Mutating a helical minibinder against a ribbon-helix-helix protein

Our target is a predicted DNA-binding protein with a ribbon-helix-helix domain, from a Poribacteria bacterium: MASSLKPVTFKVTQQQLDWLEQESEKTGLNKVEIVRRALDDYKDVQAEKEQSQYFTLQQQQNIKIMAKMQNISEAEVIRKAVERETRFIAKSQKRRS

Our starting binder is a three-helix miniprotein of 93 residues: SIKEEIFDLLSGILFLQLKINILLAEIEDSDGDNKGIKKKLNFMQKKLEDIADIILINADKLDKKEIEKLKEEVDEIEEVIDEIDFKVEDEIN

In silico complex, binder last:
């Protein structure tokens, strides 16, 4: 059974390494786990930037609730809403090509 | 299932809210007098917001009959939005 973890190699600055060591001591997390969480946080920030361009704050809050209802990502909630367009298009195809 | 129907209804509402947001942005970019259309779109947006609130607050209490009534309200709102969409398309072209 394949692991969910994939190896990757990259270089960081000394300042970044020093911070990782400090954060590792502070939290008890190993450096790799800190990096994985930072990548996830970056993905979340990018998704929030895209959502704020198209949705009001209240709509973004509703997307979060809907994601929890189905245990799926917020991006998947948005994708499902847009992809339902095929069903809506079939229902009112005279109005849309 | 009722849970799937609720999610589907919320998903349709979210799509319509996105459509309103896009239409409002297009109107803002045009020089036309669109105050009536903007007011109507904002009213439809508020109606969709109120329906979504009812669903989210009462999700575990809604029965199939109540969900169907909310679907009918959303369908009526969708018709209004589609009429506006046609008008905006006509004015641009």
């Amino acid at each position: 059974m394949a692991s969910s973890l994939k190896p990757v190699t990259f270089k960081v600055t000394q300042q970044q390494l020093d911070w990782l060591e400090q954060e590792s001591e502070k939290t008890g997390l190993n450096k790799v786990e800190i990096v994985r969480r930072a990548l996830d946080d970056y993905k979340d920030v990018q998704a929030e930037k895209e959502q704020s361009q198209y949705f009001t704050l209240q709509q973004q809050q509703n997307i979060k609730i809907m994601a929890k209802m189905q245990n799926i990502s917020e991006a998947e909630v948005i994708r499902k809403a847009v992809e339902r367009e095929t069903r809506f298009i079939a229902k009112s195809q005279k109005r849309r090509s | 299932s009722i849970k799937e129907e609720i999610f589907d209804l919320l998903s349709g509402i979210l799509f319509l809210q996105l459509k309103i947001n896009i239409l409002l942005a297009e109107i803002e970019d045009s020089d036309g007098d669109n105050k009536g259309i903007k007011k109507k779109l904002n009213f439809m947006q508020k109606k969709l917001e109120d329906i979504a609130d009812i669903i989210l607050i009462n999700a575990d209490k809604l029965d199939k009959k109540e969900i169907e009534k909310l679907k009918e309200e959303v369908d009526e709102i969708e018709e209004v939005i589609d009429e506006i969409d046609f008008k905006v398309e006509d004015e641009i072209n």

The site is mostly helical. The binder's first helix lies along a largely hydrophobic stretch of the target, running from Tyr54 and Phe55 past Ile63, Met66 and Met69 to Ala81 and Phe88. Its second helix meets the target's Gln58, Asn62 and Ile65. Nothing here is measured in a lab: the structures are computed, and each effect is judged from the modelled interface. We compare every variant with the baseline, the best design so far.

We begin with G12N/Q17M/E79D. In the binder, Gly12 grazes the target's Arg84, Gln17 rests against its Gln59, and Glu79 has no stable partner. Predicted affinity falls sharply. The variant has no reliable bound pose, so we cannot tell which mutation is responsible.

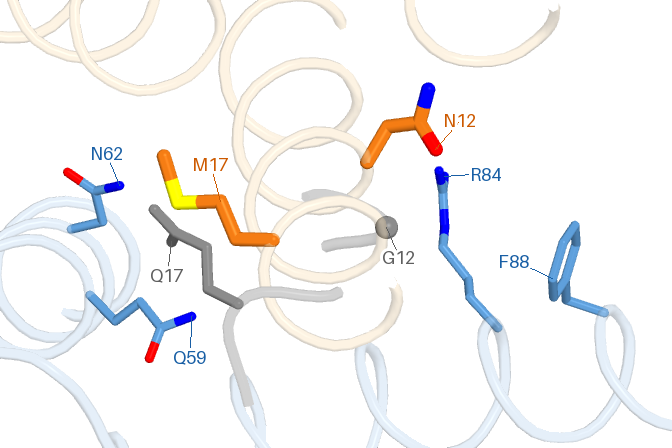
Q17M and G12N near Gln59, Asn62, Arg84 and Phe88, with old side chains gray, new ones orange and target residues blue. The close-ups each come from a single predicted structure, whose polar contacts are dashed; a bond that most other predictions lack is treated as absent in the text.

Next comes L10V/K19E/E49K. Leu10 sits against the target's Met66 and Met69, Glu49 hydrogen-bonds to its Gln58, and Lys19 makes no lasting contact. The result is a large predicted loss, with the binder's placement uncertain. Valine is shorter than leucine and less suited to a helix, but either charge reversal could also matter.

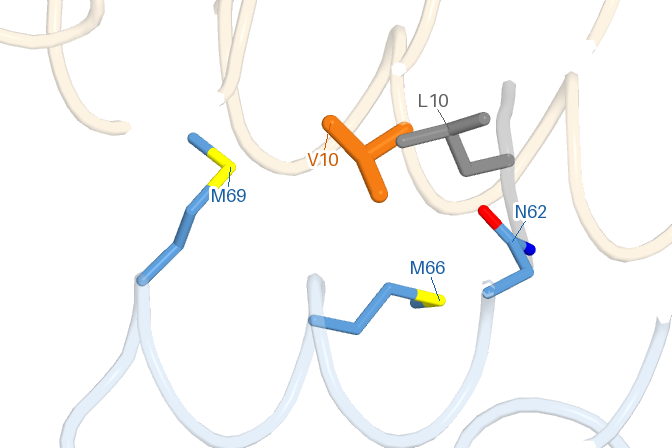
L10V beside the target's Asn62, Met66 and Met69.

In F7L/L18F/D75N, Phe7 starts against the target's Met66, Gln70 and Lys80, and Leu18 against its Tyr54 and Phe55, while Asp75 has no regular partner. The calculation strongly disfavors this variant and finds no convincing pose. Two hydrophobic contacts change shape at once, and their effects cannot be separated.

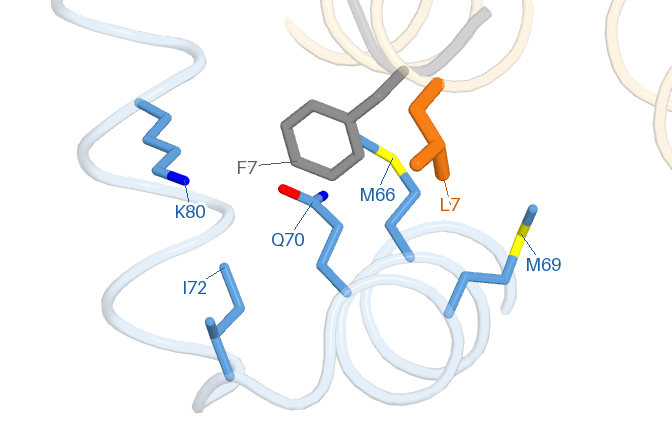
F7L among the target's Met66, Met69, Gln70, Ile72 and Lys80.

Q45R/D82E/F86H changes Gln45, which brushes the target's Gln59, along with Asp82 and Phe86, neither steadily in contact. The predicted effect is strongly negative, again without a dependable pose. The starting contacts do not explain it.

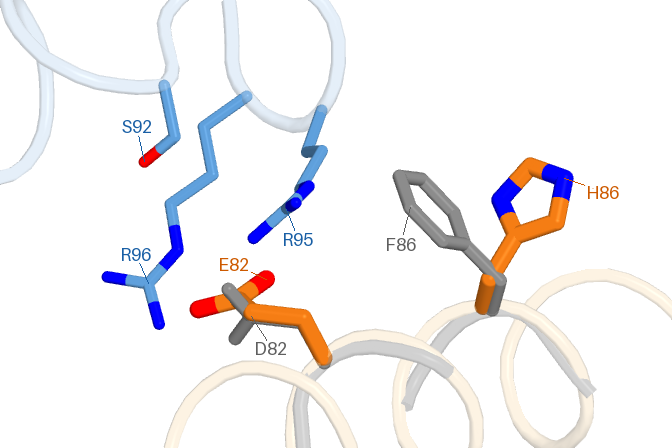
D82E and F86H, overlaid on the baseline's pose, near the target's Ser92, Arg95 and Arg96.

Now take S11T/A52F/D82V. Ser11 only skims the target's Met66, Lys80 and Ala81, Ala52 skims its Asn62, and Asp82 is unengaged. Predicted affinity rises, and all three mutations enter the baseline. Thr11 packs against the target's Met66 and Ala81 and hydrogen-bonds to Arg84. Phe52 covers its Asn62 and Met66, and Val82 settles against its Phe88, Lys91, Ser92 and Arg95. The binder's hydrogen bond from Asp53 to target Gln58 disappears. Added nonpolar surface on every helix probably fills loose spaces, though no single mutation can claim the gain.

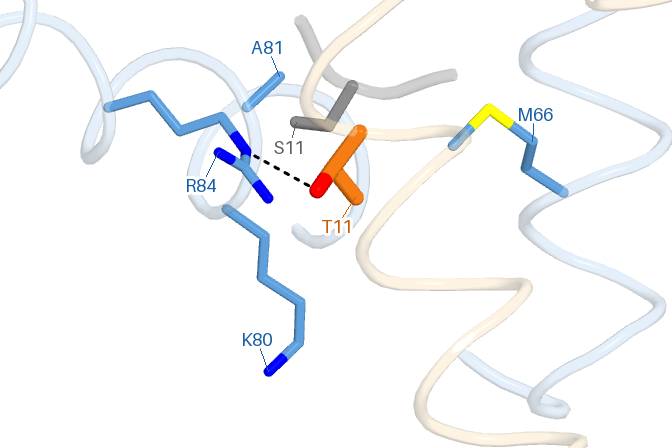
S11T with the target's Met66, Lys80, Ala81 and Arg84.

On this baseline we try Q17N/L18M/D85L. Gln17 touches the target's Gln59, Leu18 its Tyr54 and Phe55, and Asp85 its Phe88. Predicted affinity is essentially unchanged, so the baseline stays. Each replacement keeps those partners, and Met18 also reaches the target's Val82. A shorter amide and a flexible hydrophobic chain seem able to do the same jobs.

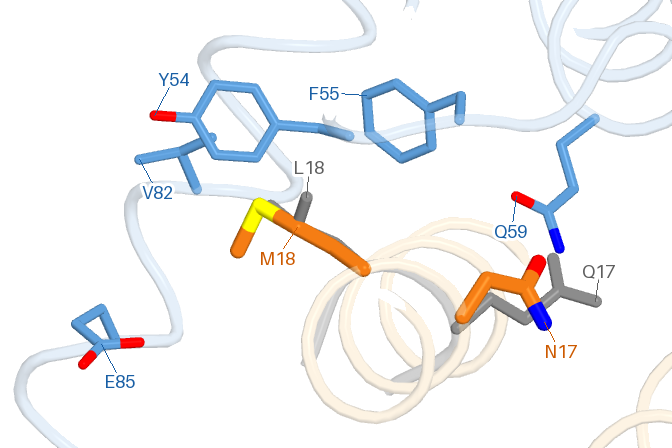
L18M and Q17N with the target's Tyr54, Phe55, Gln59, Val82 and Glu85.

I6M/L10S/G12D alters the first helix, where Ile6 grazes the target's Met69, Leu10 leans on both Met66 and Met69, and Gly12 grazes Arg84. Here predicted affinity decreases. Asp12 forms salt bridges with the target's Arg84 and Arg87, but both Met6 and Ser10 are out of touch with its Met69. A small polar serine is a poor cover for methionines, and the new charge pairs apparently do not compensate.

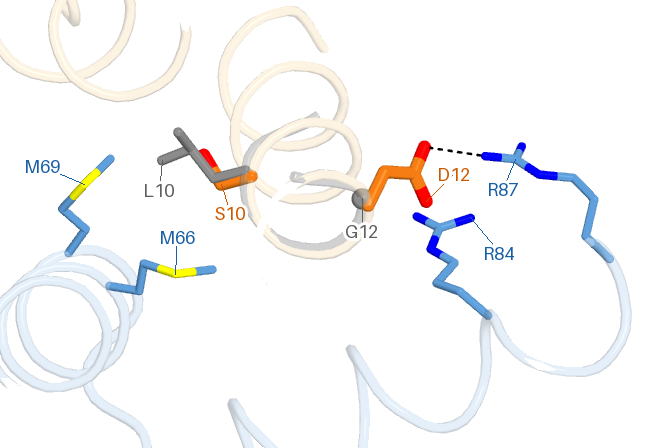
L10S and G12D with the target's Met66, Met69, Arg84 and Arg87.

Consider L18Y/E79D/F86I. Leu18 lies against the target's Tyr54 and Phe55, Glu79 has no steady partner, and Phe86 now touches the target's Arg96. The predicted effect is positive, and we carry all three forward. Tyr18 keeps both aromatic neighbors, Asp79 forms salt bridges with the target's Lys91 and Arg95, and Ile86 packs along its Arg95 and Arg96. Binder residues Lys19, Asp75 and Asp90 also pair with target Glu85, Arg87 and Arg96, respectively. Better charge matching is a plausible reason, although E79D also appeared in our opening variant and is evidently not enough alone.

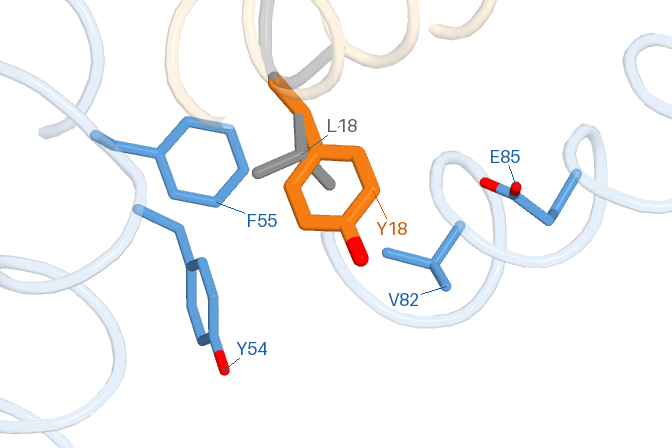
L18Y with the target's Tyr54, Phe55, Val82 and Glu85.

From there we make F15N/V82F/I86E. Phe15 spans the target's Ala81, Arg84, Glu85 and Phe88; Val82 meets its Phe88, Lys91 and Ser92; and Ile86 lies along its Arg95 and Arg96. This brings a predicted loss. Asn15 hydrogen-bonds to the backbone of target Ala81 and still touches Arg84, but gives up Glu85 and Phe88. Phe82 retains only the target's Phe88, and Glu86 finds no stable partner. Thinner packing at all three positions is the likely cost.

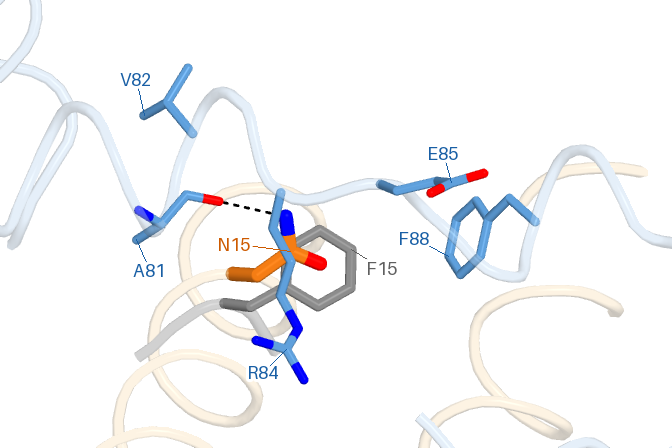
F15N with the target's Ala81, Val82, Arg84, Glu85 and Phe88.

L10Y/F15K/D79E replaces the leucine on the target's Met66 and Met69, the phenylalanine spanning its Ala81 and Phe88, and the aspartate paired with its Lys91 and Arg95. Predicted affinity falls steeply. Tyr10 trades the target's Met69 for Asn62 and Val77, Lys15 loses its Ala81, and Glu79 makes neither salt bridge. Extra bulk at 10 and a positive charge beside target Arg84 may both disturb the fit.

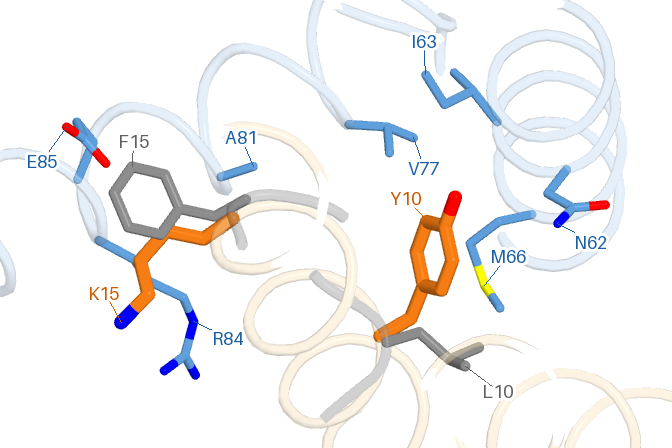
F15K and L10Y with the target's Asn62, Met66, Val77, Ala81, Arg84 and Glu85.

We turn to F7H/N21E/D85L. Phe7 contacts the target's Met66, Gln70 and Lys80, Asn21 hydrogen-bonds to its Gln59 and the Tyr54 backbone, and Asp85 touches its Phe88. The variant is disfavored by the calculation. His7 keeps only the target's Gln70, and Glu21 lies against its Tyr54 and Thr56 with neither hydrogen bond. A carboxylate cannot donate hydrogen bonds as an amide does. Leu85 stays on target Phe88 and was tolerated earlier, so suspicion falls on the other two.

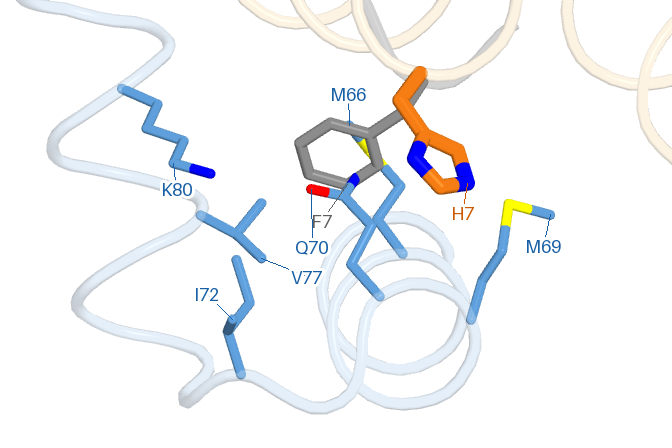
F7H near the target's Met66, Met69, Gln70 and Lys80.

F7Y/L16R/K19G changes the same phenylalanine, plus Leu16 and Lys19, which both touch the target's Phe88; the lysine also pairs with its Glu85. We see a large decrease in predicted affinity. Tyr7 lies on the target's Met66, Met69 and Gln70, but Arg16 hardly reaches Phe88 and Gly19 has no lasting contact. Uncovering that ring and removing a salt bridge probably hurt, and glycine may also weaken the helix.

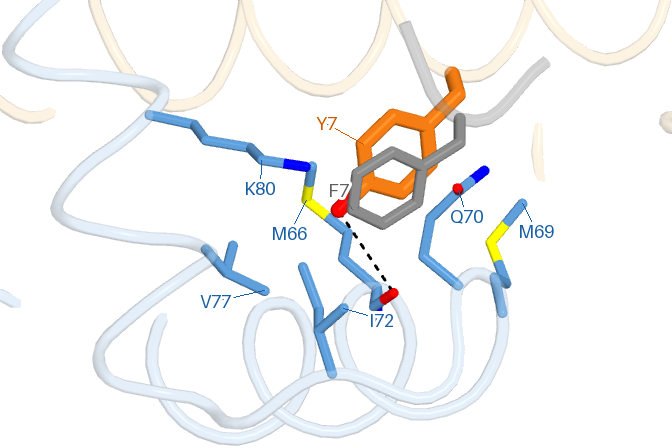
F7Y with the target's Met66, Met69, Gln70, Ile72, Val77 and Lys80.

F7Y/Q45E/E83I puts that tyrosine in different company. Gln45 brushes the target's Gln59, and Glu83 forms a salt bridge with its Arg95. Predicted affinity holds about level, and we keep the baseline. Tyr7 packs as in the previous variant and adds a hydrogen bond to the backbone of target Met66. Glu45 hydrogen-bonds to the target's Gln59, while Ile83 touches Arg95 without the charge pair. Tyrosine can evidently be accommodated, which points to L16R and K19G in the previous loss.

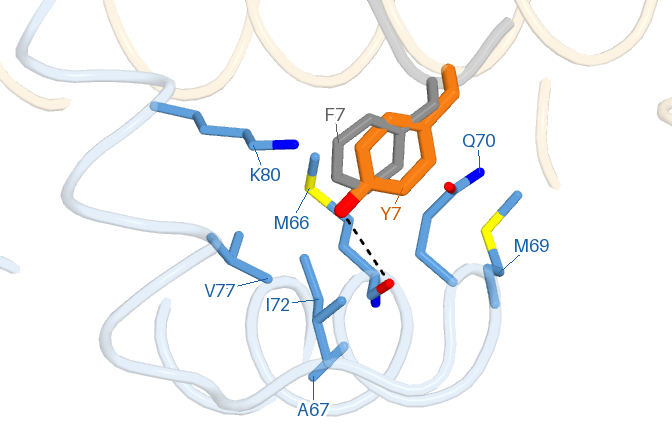
F7Y with the target's Met66, Ala67, Met69, Gln70 and Lys80.

In K3R/D8G/I81Y, Lys3 begins at the fringe of the target's Gln70, Asp8 holds its Arg84 by a salt bridge and a backbone hydrogen bond, and Ile81 touches its Phe88. The predicted effect is heavily negative. Arg3 and Tyr81 have no steady partners, and Gly8 scarcely meets the target's Arg84. The binder's Thr11 and Phe15 lose that arginine too, suggesting that Asp8 helps position it, though the bulky tyrosine may contribute.

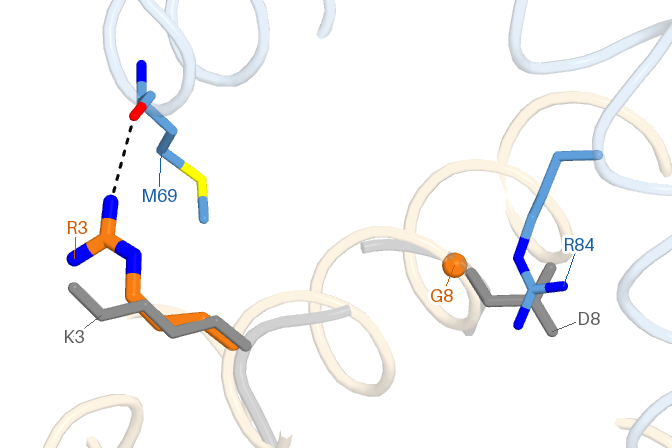
D8G and K3R near the target's Met69 and Arg84, with the baseline binder overlaid on the variant's pose.

K3L/D85W/I86Y revisits Lys3, near the target's Gln70, together with Asp85 on its Phe88 and Ile86 on its Arg95 and Arg96. Predicted affinity falls. Leu3 remains peripheral and Trp85 stays on the target's Phe88. Tyr86 keeps the target's Arg96 and hydrogen-bonds to the backbone of its Ser92 and Gln93, but leaves Arg95, as does the binder's Asp79. The two large rings may be unsettling the charge pairing there.

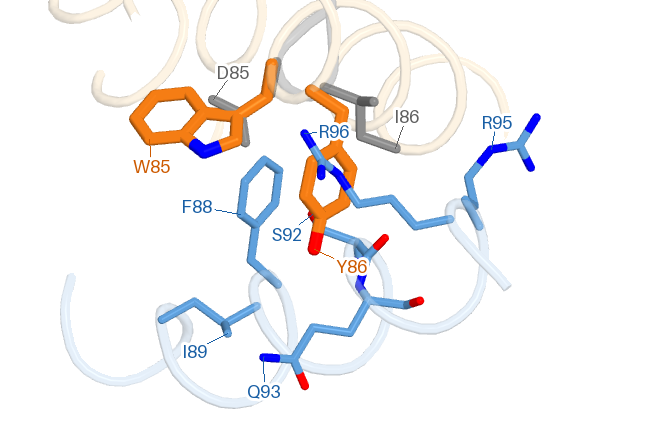
I86Y and D85W with the target's Phe88, Ile89, Ser92, Gln93, Arg95 and Arg96.

With F7L/L56F/D85Y, we replace Phe7 on the target's Met66, Gln70 and Lys80, Leu56 on its Ile65, and Asp85 on its Phe88. The calculation finds little difference, and the baseline stands. Leu7 touches the target's Met69 and Gln70, Phe56 keeps Ile65, and Tyr85 extends from Phe88 to Ile89 and Ser92. F7L earlier belonged to a large predicted loss, so its partners or the baseline apparently matter.

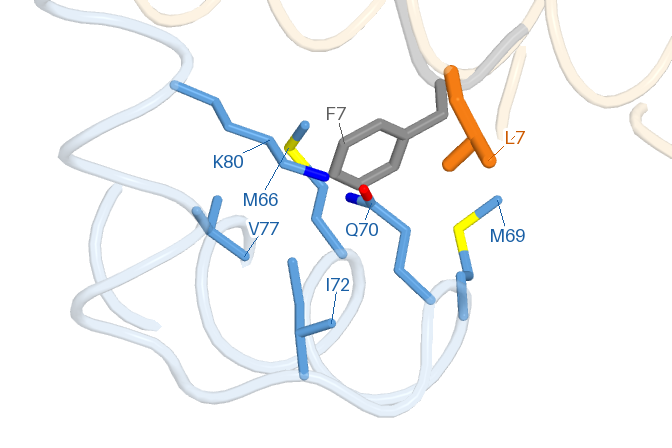
F7L with the target's Met66, Met69, Gln70, Ile72, Val77 and Lys80.

L10V/Q17H/F52L alters Leu10 on the target's Met66 and Met69, Gln17 on its Gln59, and Phe52 on its Asn62 and Met66. Predicted affinity decreases drastically, and no trustworthy pose emerges. Shrinking two side chains around target Met66 could leave a gap, but we have no contacts to confirm that or to clear the histidine.

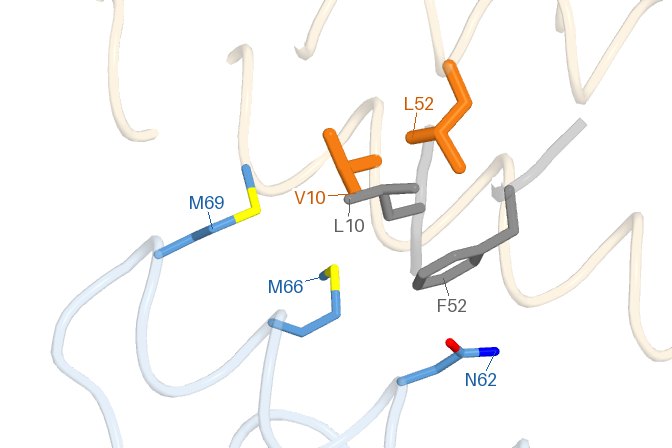
L10V and F52L beside the target's Asn62, Met66 and Met69.

Then comes G12N/L14E/E83V. Gly12 grazes the target's Arg84, Leu14 nestles among its Phe55, Ile63, Met66 and Ala81, and Glu83 pairs with its Arg95. The variant is strongly disfavored by the calculation, which cannot place it reliably. Burying a carboxylate in that oily pocket is the likeliest problem, though G12N also appeared in an earlier large loss.

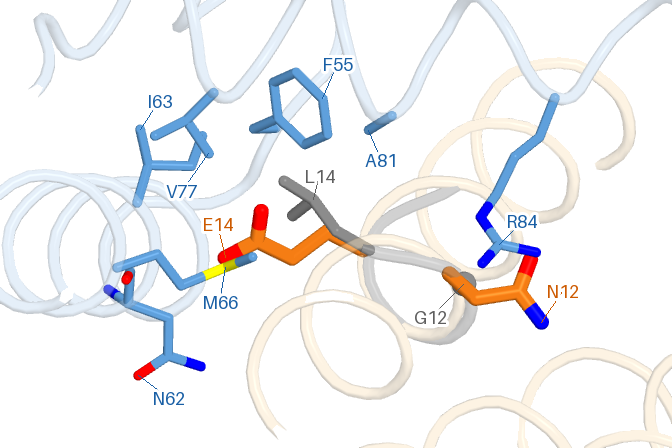
L14E and G12N, overlaid on the baseline's pose, with the target's Phe55, Ile63, Met66, Ala81 and Arg84.

L14I/D75E/I86E changes that same leucine, along with Asp75, paired with the target's Arg87, and Ile86, on its Arg95 and Arg96. The outcome is a predicted loss. Ile14 keeps the leucine's partners, while Glu75 leaves the target's Arg87 and only grazes Lys91. Glu86 gains a salt bridge to target Arg95, but the binder's Asp79 and Glu83 lose theirs. The added acid may simply compete with its neighbors, although isoleucine's different shape could matter too.

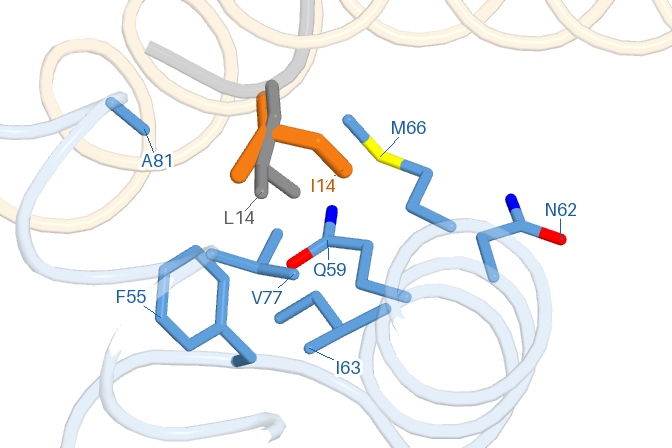
L14I among the target's Phe55, Ile63, Met66, Val77 and Ala81.

The best design overall combines S11T/A52F/D82V with L18Y/E79D/F86I. It has a confidently modelled interface and a large predicted gain over the start: SIKEEIFDLLTGILFLQYKINILLAEIEDSDGDNKGIKKKLNFMQKKLEDIFDIILINADKLDKKEIEKLKEEVDEIEDVIVEIDIKVEDEIN

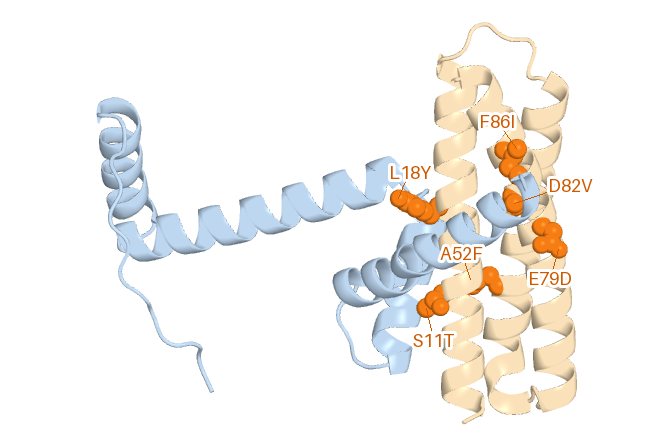
The final complex, with the target pale blue, the binder pale orange and side chains differing from the start as orange spheres.

So what does this target want? Since mutations always came in groups, we are reading patterns. The predictions favor a hydrophobic first helix: leucines at binder positions 10 and 14 around the target's Met66, and phenylalanine at 15 between its Ala81 and Phe88. Thr11 and Phe52 add packing on target Met66. Tyr18 faces the target's Tyr54 and Phe55, with the amide of binder Asn21 hydrogen-bonding alongside. The binder's Leu16, Ile81 and Val82 surround target Phe88.

Around that core, the predictions favor matched charges: binder Asp8 for target Arg84, Lys19 for Glu85, and Asp79 for Lys91 and Arg95, with nonpolar Ile86 lying along the target's Arg95 and Arg96. There is more latitude at binder position 7, which can accept phenylalanine, tyrosine or leucine in suitable company, and at 56, 83 and 85.

The calculations argue against polar or charged replacements at binder positions 10, 14 and 15, a smaller or bulkier residue at 10, glycine at 8 or 19, and glutamate at 86. In these predictions, a new hydrogen bond or salt bridge seldom makes up for lost hydrophobic packing.